Q: What chemical problem does the Ribonuclease H1 N-terminal domain-containing protein from Aspergillus pose for a binder?

A: The site is largely helical and mixes greasy side chains with arginines. A binder must cover the nonpolar surface while accommodating the charges beside it. All structures and outcomes here are computed, and none is measured.

Q: The target sequence is: MSRKYYAVYTGRVDKPTIYSSWAQAHPRVIQCKNEYKEFKTRQDAINWLVGEMQATNIHDATEDGDMVRSSSSSPSPSKKKYYAVAYGRQTGVFHNWEDAKGATSGFTSACHESFRTEHEAKQFIEDWREACADVWRLEIRRGLNDGWKPEDLAVDISKIMAKEGVLVESACKKFEELDIAGKNGGIKSESLV

The starting design, a 63-residue minibinder, is: SLEEEKEEVKEEIEDFFAKLPIFGLKAGTEFTEEEKKEKEKELEKEYKKLLKEYKEIIKLLKQ

In silico complex, binder last:
């Protein structure tokens, strides 16, 4: 049994962070300029951040936000039968590989993983959604701290609600580059003024 | 103080935006088009109220 740790030095994070779930790491590293690496142990992830990347303010997200008590040390004789697709052509929990493959194959930046229980699969999807929301929160905070004015925040809620891929776009672009501006204004880059 | 009020409204704006993508994903799978439109109008009203409040605070801070 191998557990993976994702050491994210740069990406959609406000500081170097270690994650124990792909659902948490994916929105912070996919389709953006980043530096991250997978490790088998938490200590190796720490050593990489401290030793190779010279990080000094590391956040360890491995124990606080996840239900780690669902360890897979169970001697179950059956294979993993629940396919969680957090991002793909179709999202949800699939019970067979062919449906999961149809939802993910050839889909850019799909986020998916298989689990032994439906509960774990559903939790993976919810963890991914929460991570996406946290990334979005970070981008707004950055804009407001960078001096965004009320007119820079004139967004079109219907554009946001109509775009299934807004979460992925927020992970791929600076927030002010998203096509969510309202008719009477919008979010604009400081470099364009 | 106005600075404390400014920070509070900034956090409300952050939280408002954080829920939009999650709601959009759920609306695409769990809501009818009518439910989605009703929620969108609700969110638009909420956001306009927050933005108006933020604008007023910024205006007062410049005095």
């Amino acid at each position: 049994m191998s557990r993976k740790y994702y050491a994210v030095y740069t990406g959609r994070v406000d500081k170097p962070t270690i994650y124990s779930s792909w659902a948490q790491a994916h929105p912070r590293v996919i389709q953006c300029k980043n530096e991250y690496k997978e490790f088998k142990t938490r200590q190796d992830a720490i050593n990489w951040l401290v030793g190779e990347m010279q990080a000094t303010n590391i956040h360890d997200a491995t124990e606080d936000g996840d239900m780690v008590r669902s360890s897979s040390s169970s001697p179950s004789p059956s294979k993993k039968k629940y396919y969680a697709v957090a991002y793909g052509r179709q999202t949800g929990v699939f019970h067979n590989w062919e449906d999961a493959k149809g939802a993910t194959s050839g889909f850019t930046s799909a986020c998916h993983e298989s689990f032994r229980t439906e509960h774990e699969a559903k939790q993976f999807i919810e963890d991914w959604r929460e991570a996406c929301a946290d990334v979005w929160r970070l981008e707004i905070r950055r804009g407001l701290n960078d001096g965004w004015k009320p007119e820079d925040l004139a967004v079109d809620i219907s554009k946001i609600m109509a775009k299934e891929g807004v979460l992925v776009e927020s992970a791929c672009k600076k927030f002010e580059e998203l096509d969510i501006a309202g008719k009477n204004g919008g979010i604009k880059s400081e470099s364009l003024v | 103080s106005l600075e404390e009020e400014k920070e509070e409204v900034k956090e409300e704006i952050e939280d408002f935006f954080a829920k939009l993508p999650i709601f959009g994903l759920k609306a695409g799978t769990e809501f009818t088009e009518e439910e989605k439109k009703e929620k969108e109008k609700e969110l638009e009203k909420e956001y306009k109220k927050l933005l108006k409040e933020y604008k007023e605070i910024i205006k007062l801070l410049k005095q």

How do I follow the changes?

A: Each round alters the template, the best design so far. Residues mentioned with numbers above 63 are the target's, and the rest are the binder's.

Q: What does Y47S do in the binder's second helix?

A: Predicted affinity falls sharply. Y47 lies against L153 and V155 and hydrogen-bonds to the L153 backbone. Serine is probably too short for either job, and no reliable pose emerges.

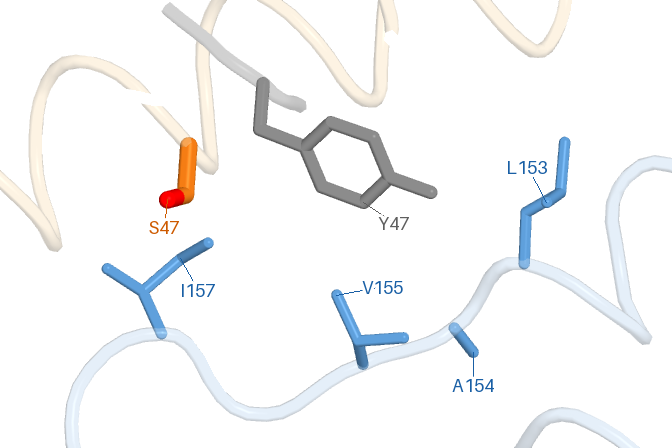
Y47S overlaid on the template's pose near target L153 and V155, with the old side chain gray, the new orange and target residues blue. In every panel, a dashed line is a polar contact in that particular model; the description keeps to bonds found in a majority of the models.

Q: And L51F, one turn along?

A: It is expected to hurt badly. L51 nestles against P150 and L153, where a rigid ring may not fit. The binder's placement becomes uncertain.

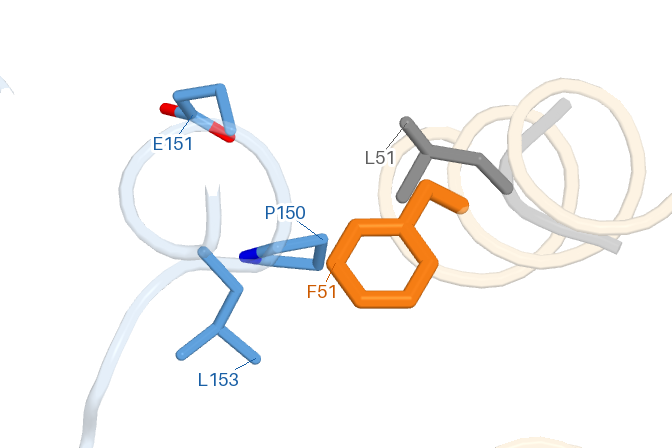
L51F beside target P150, E151 and L153.

Q: What about E14D in the first helix?

A: The modelled interface deteriorates severely. E14 rests against I140 and R141, while the variant has no dependable pose. Aspartate keeps the charge, so its shorter reach or weaker helix preference may be responsible.

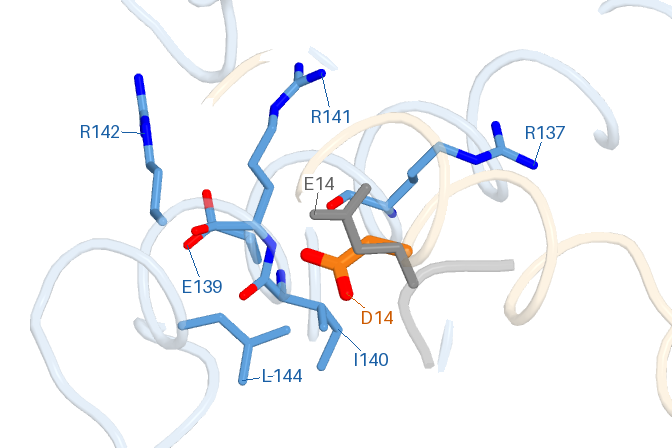
E14D overlaid on the template's pose near target R137, I140 and R141.

Q: How does G24A fare?

A: It is predicted to boost binding. Glycine only grazes M161, whereas alanine's methyl meets both I160 and M161, plausibly filling a gap while steadying the helix. Elsewhere, I13 and F17 gain contact with L153, and Y47 trades its packing there for a hydrogen bond to the V155 backbone. The template now carries A24.

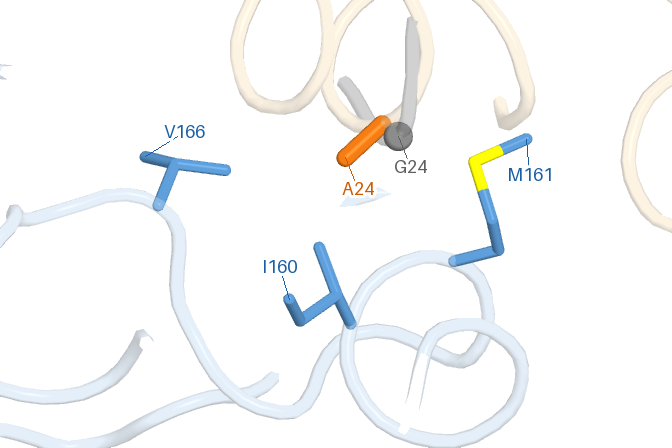
G24A with target I160, M161 and V166.

Q: What follows from L25V?

A: Predicted affinity drops steeply. Leucine spans W128, R129 and V166, but valine reaches only R129, suggesting that this position needs length. Y47 also loses its new hydrogen bond.

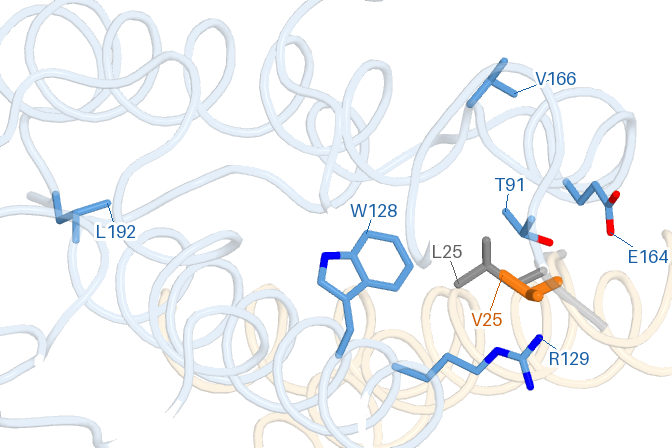
L25V near target W128, R129 and V166.

Q: What happens with F17E?

A: It is predicted to diminish binding greatly. F17 sits among W136, I140, L153 and V155. Burying a charge in that oily pocket would be costly, and no credible pose is found.

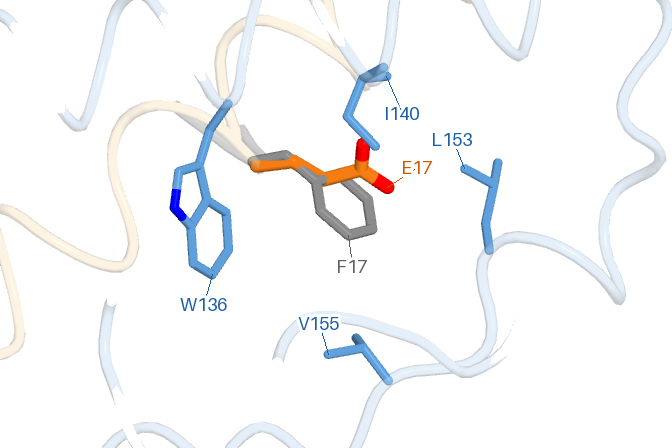
F17E overlaid on the template's pose among target W136, I140, L153 and V155.

Q: And T29L?

A: The modelled interface deteriorates markedly. Neither side chain holds a steady target contact here, so local packing offers no explanation. The effect may be indirect: I13 and F17 lose L153 and A24 loses I160, although other contacts form.

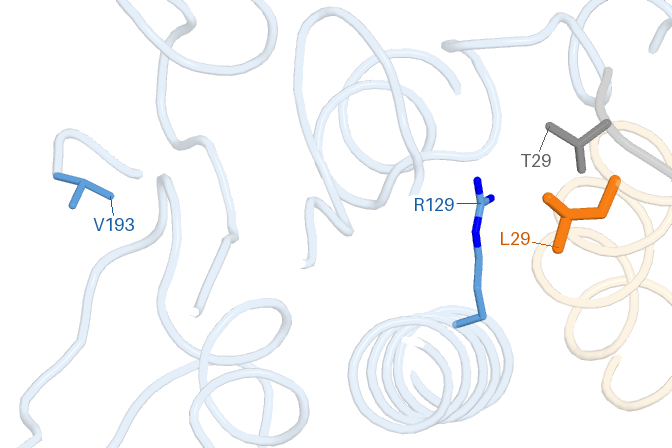
T29L with target R129 and V193.

Q: What does L25H do?

A: It is expected to help. Histidine keeps leucine's contacts with W128 and R129, gives up V166, and adds hydrogen bonds to R129 and the A86 backbone. It seems to supply the reach valine lacks, plus polar atoms with nearby partners. K26 and K39 also gain contacts, with R129 and M161 respectively. H25 joins A24 in the template.

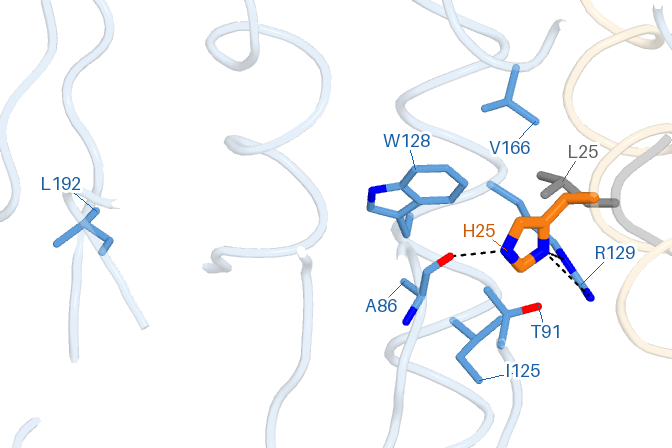
L25H among target A86, W128, R129 and V166.

Q: How about A18M?

A: Predicted affinity plunges. A18 fits against A133 and R137, probably with too little room for methionine, and the complex has no well-defined arrangement.

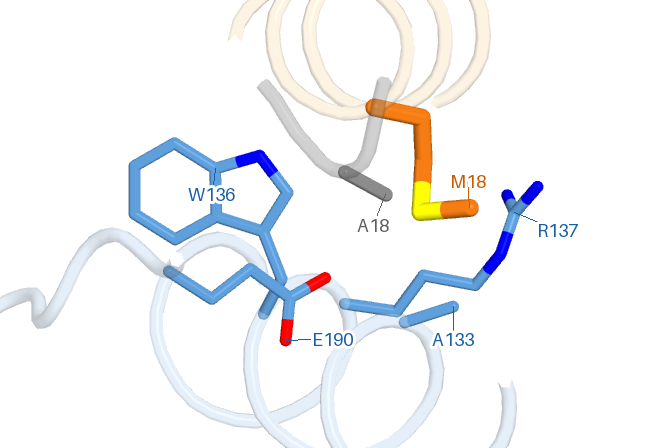
A18M near target A133, W136 and R137.

Q: And A27M?

A: It is expected to hurt. Methionine rests on M161, which alanine only brushes, but K36 and K39 lose their contact with that residue. The new contact may simply displace existing ones.

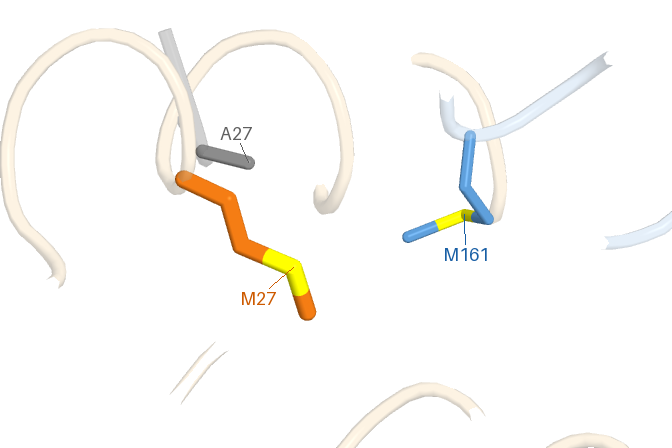
A27M beside target M161.

Q: What comes of I13V?

A: The modelled interface deteriorates. Valine still touches L144 and L153, but F17 loses W136. Removing one carbon may loosen the surrounding nonpolar cluster.

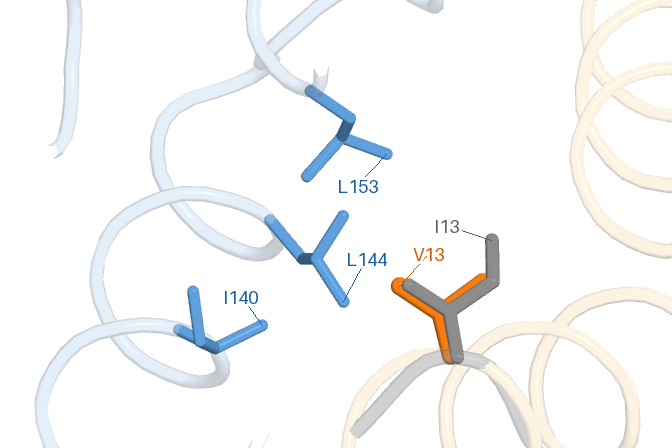
I13V with target I140, L144 and L153.

Q: What about F16D?

A: It is predicted to diminish binding drastically, leaving no trustworthy pose. F16 covers I157, and a short, charged aspartate is presumably a poor partner for that hydrocarbon side chain.

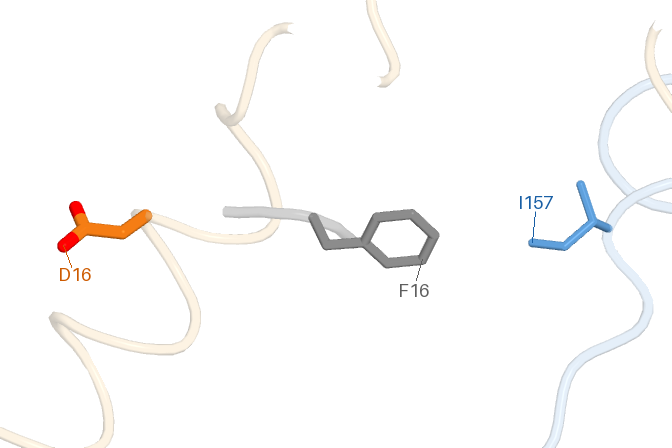
F16D overlaid on the template's pose beside target I157.

Q: How does I22F turn out?

A: Predicted affinity falls a long way. The ring keeps isoleucine's contacts with R129 and A133 and adds E130, yet H25 loses its bond to A86 and F17 loses L153. The extra bulk may shift the helix.

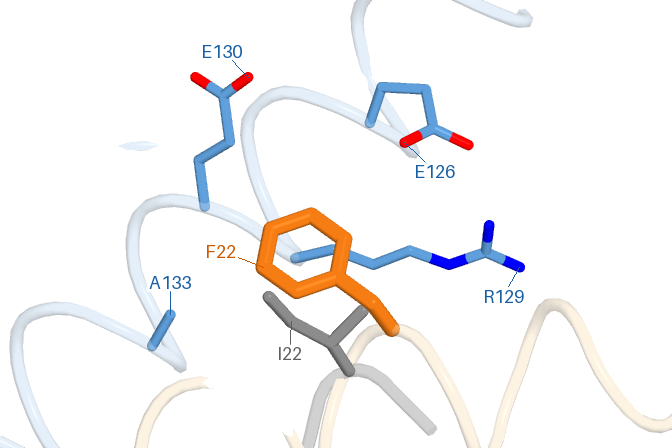
I22F near target R129, E130 and A133.

Q: And F17L?

A: It is expected to hurt substantially. Leucine retains I140 and V155 but misses W136 and L153, and Y47's bond to V155 disappears. Taken with F17E, this suggests the pocket needs a broad ring as well as nonpolar character.

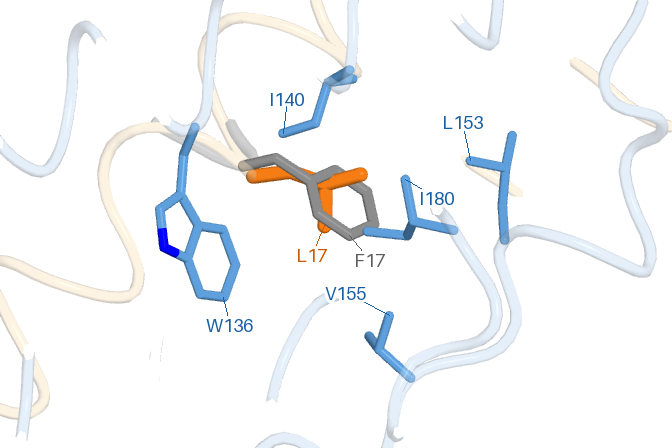
F17L among target W136, I140, L153 and V155.

Q: What does L43I do in the second helix?

A: Predicted affinity falls. Isoleucine keeps I157 and adds M161, while K39 loses M161. The contacts give no clear cause, though branching close to the backbone generally suits helices less well.

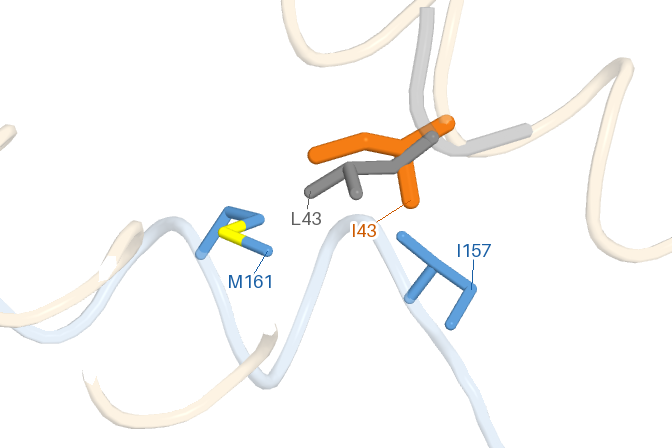
L43I with target I157 and M161.

Q: And its neighbor, with E44L?

A: The modelled interface deteriorates greatly. Both side chains touch I157, but I13 slips from L144 and L153 toward P150, and H25 loses its A86 bond. The binder appears to shift, for reasons the local contact leaves unexplained.

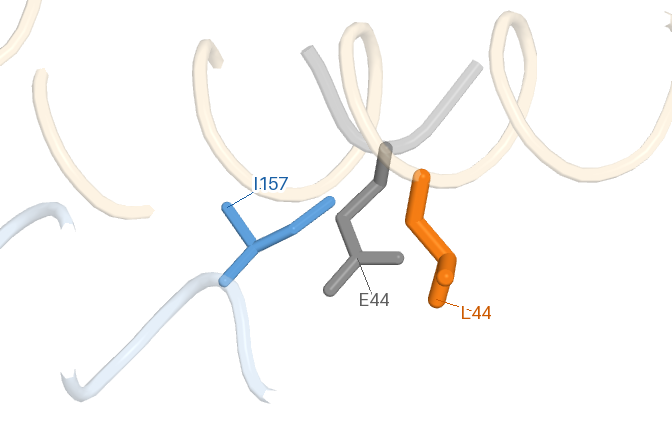
E44L beside target I157.

Q: What happens with Y54R?

A: It is predicted to diminish binding severely. Y54 fits among L144, K149, P150 and L153 and hydrogen-bonds to the W148 backbone. Arginine lacks the aromatic ring and would bring positive charge near K149, which may explain why no convincing pose results.

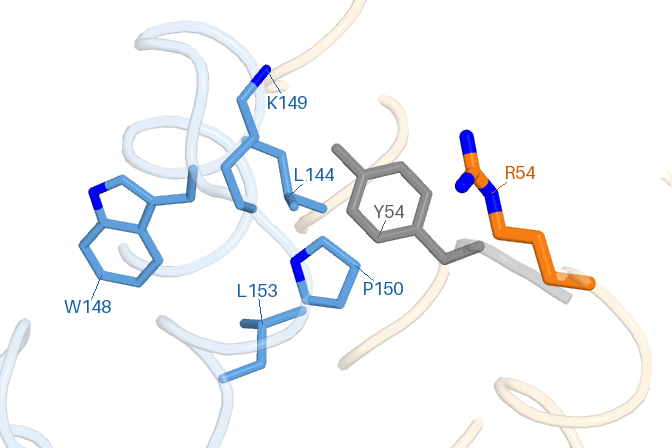
Y54R overlaid on the template's pose near target L144, W148, K149, P150 and L153.

Q: And E30M?

A: It is expected to hurt. E30 forms a salt bridge with R129, despite lying near the like-charged E126, while methionine finds no lasting partner. The bridge may outweigh the repulsion, though L20 and A24 also lose I160.

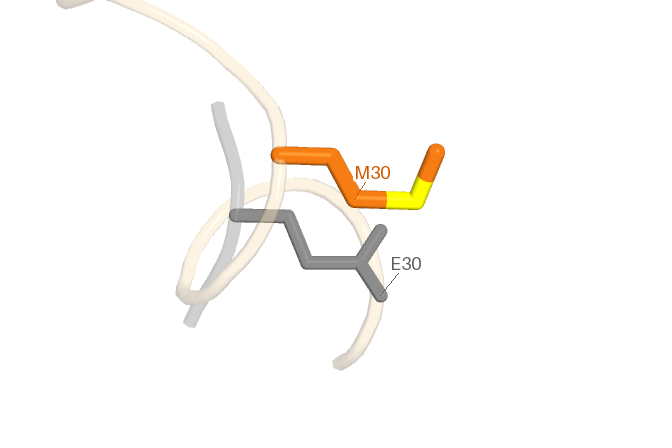
E30M with the old binder overlaid on the new pose and no target residue close enough to draw.

Q: Which design is best overall?

A: The one carrying G24A and L25H. Its predicted binding is far better than the start's, and its interface is modelled with confidence.

Its sequence is: SLEEEKEEVKEEIEDFFAKLPIFAHKAGTEFTEEEKKEKEKELEKEYKKLLKEYKEIIKLLKQ

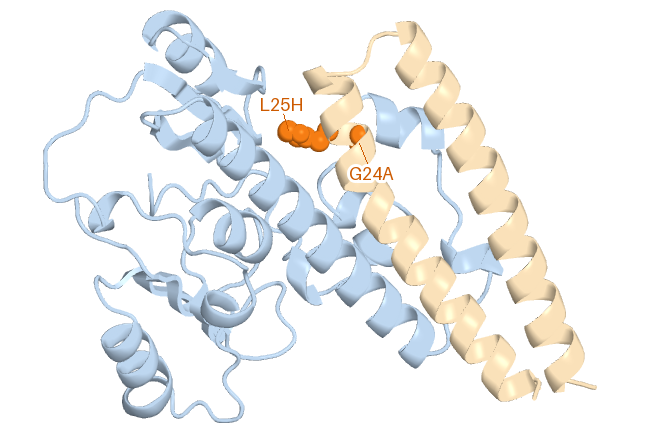
The final complex, with the target pale blue, the binder pale orange and the changed side chains as orange spheres.

Q: So what does this target want from a binder?

A: The predictions favor a closely fitted nonpolar core: F17 in the W136 pocket, I13 against L144 and L153, F16 and L43 over I157, and L51 by L153. They favor tyrosines at 47 and 54, which combine packing with hydrogen bonds to the target's backbone, alanines at 18 and 24, and histidine at 25 to reach A86 and R129. Glutamates are preferred at 14 and 30, opposite R141 and R129, and at 44.

They disfavor charge at 16, 17 and 54, shorter side chains at 13, 14, 17, 25 and 47, and added bulk at 18, 22, 27 and 51. Greasier replacements at 29, 30 and 44 also lower predicted affinity. A new contact seems most useful when the rest of the interface stays seated.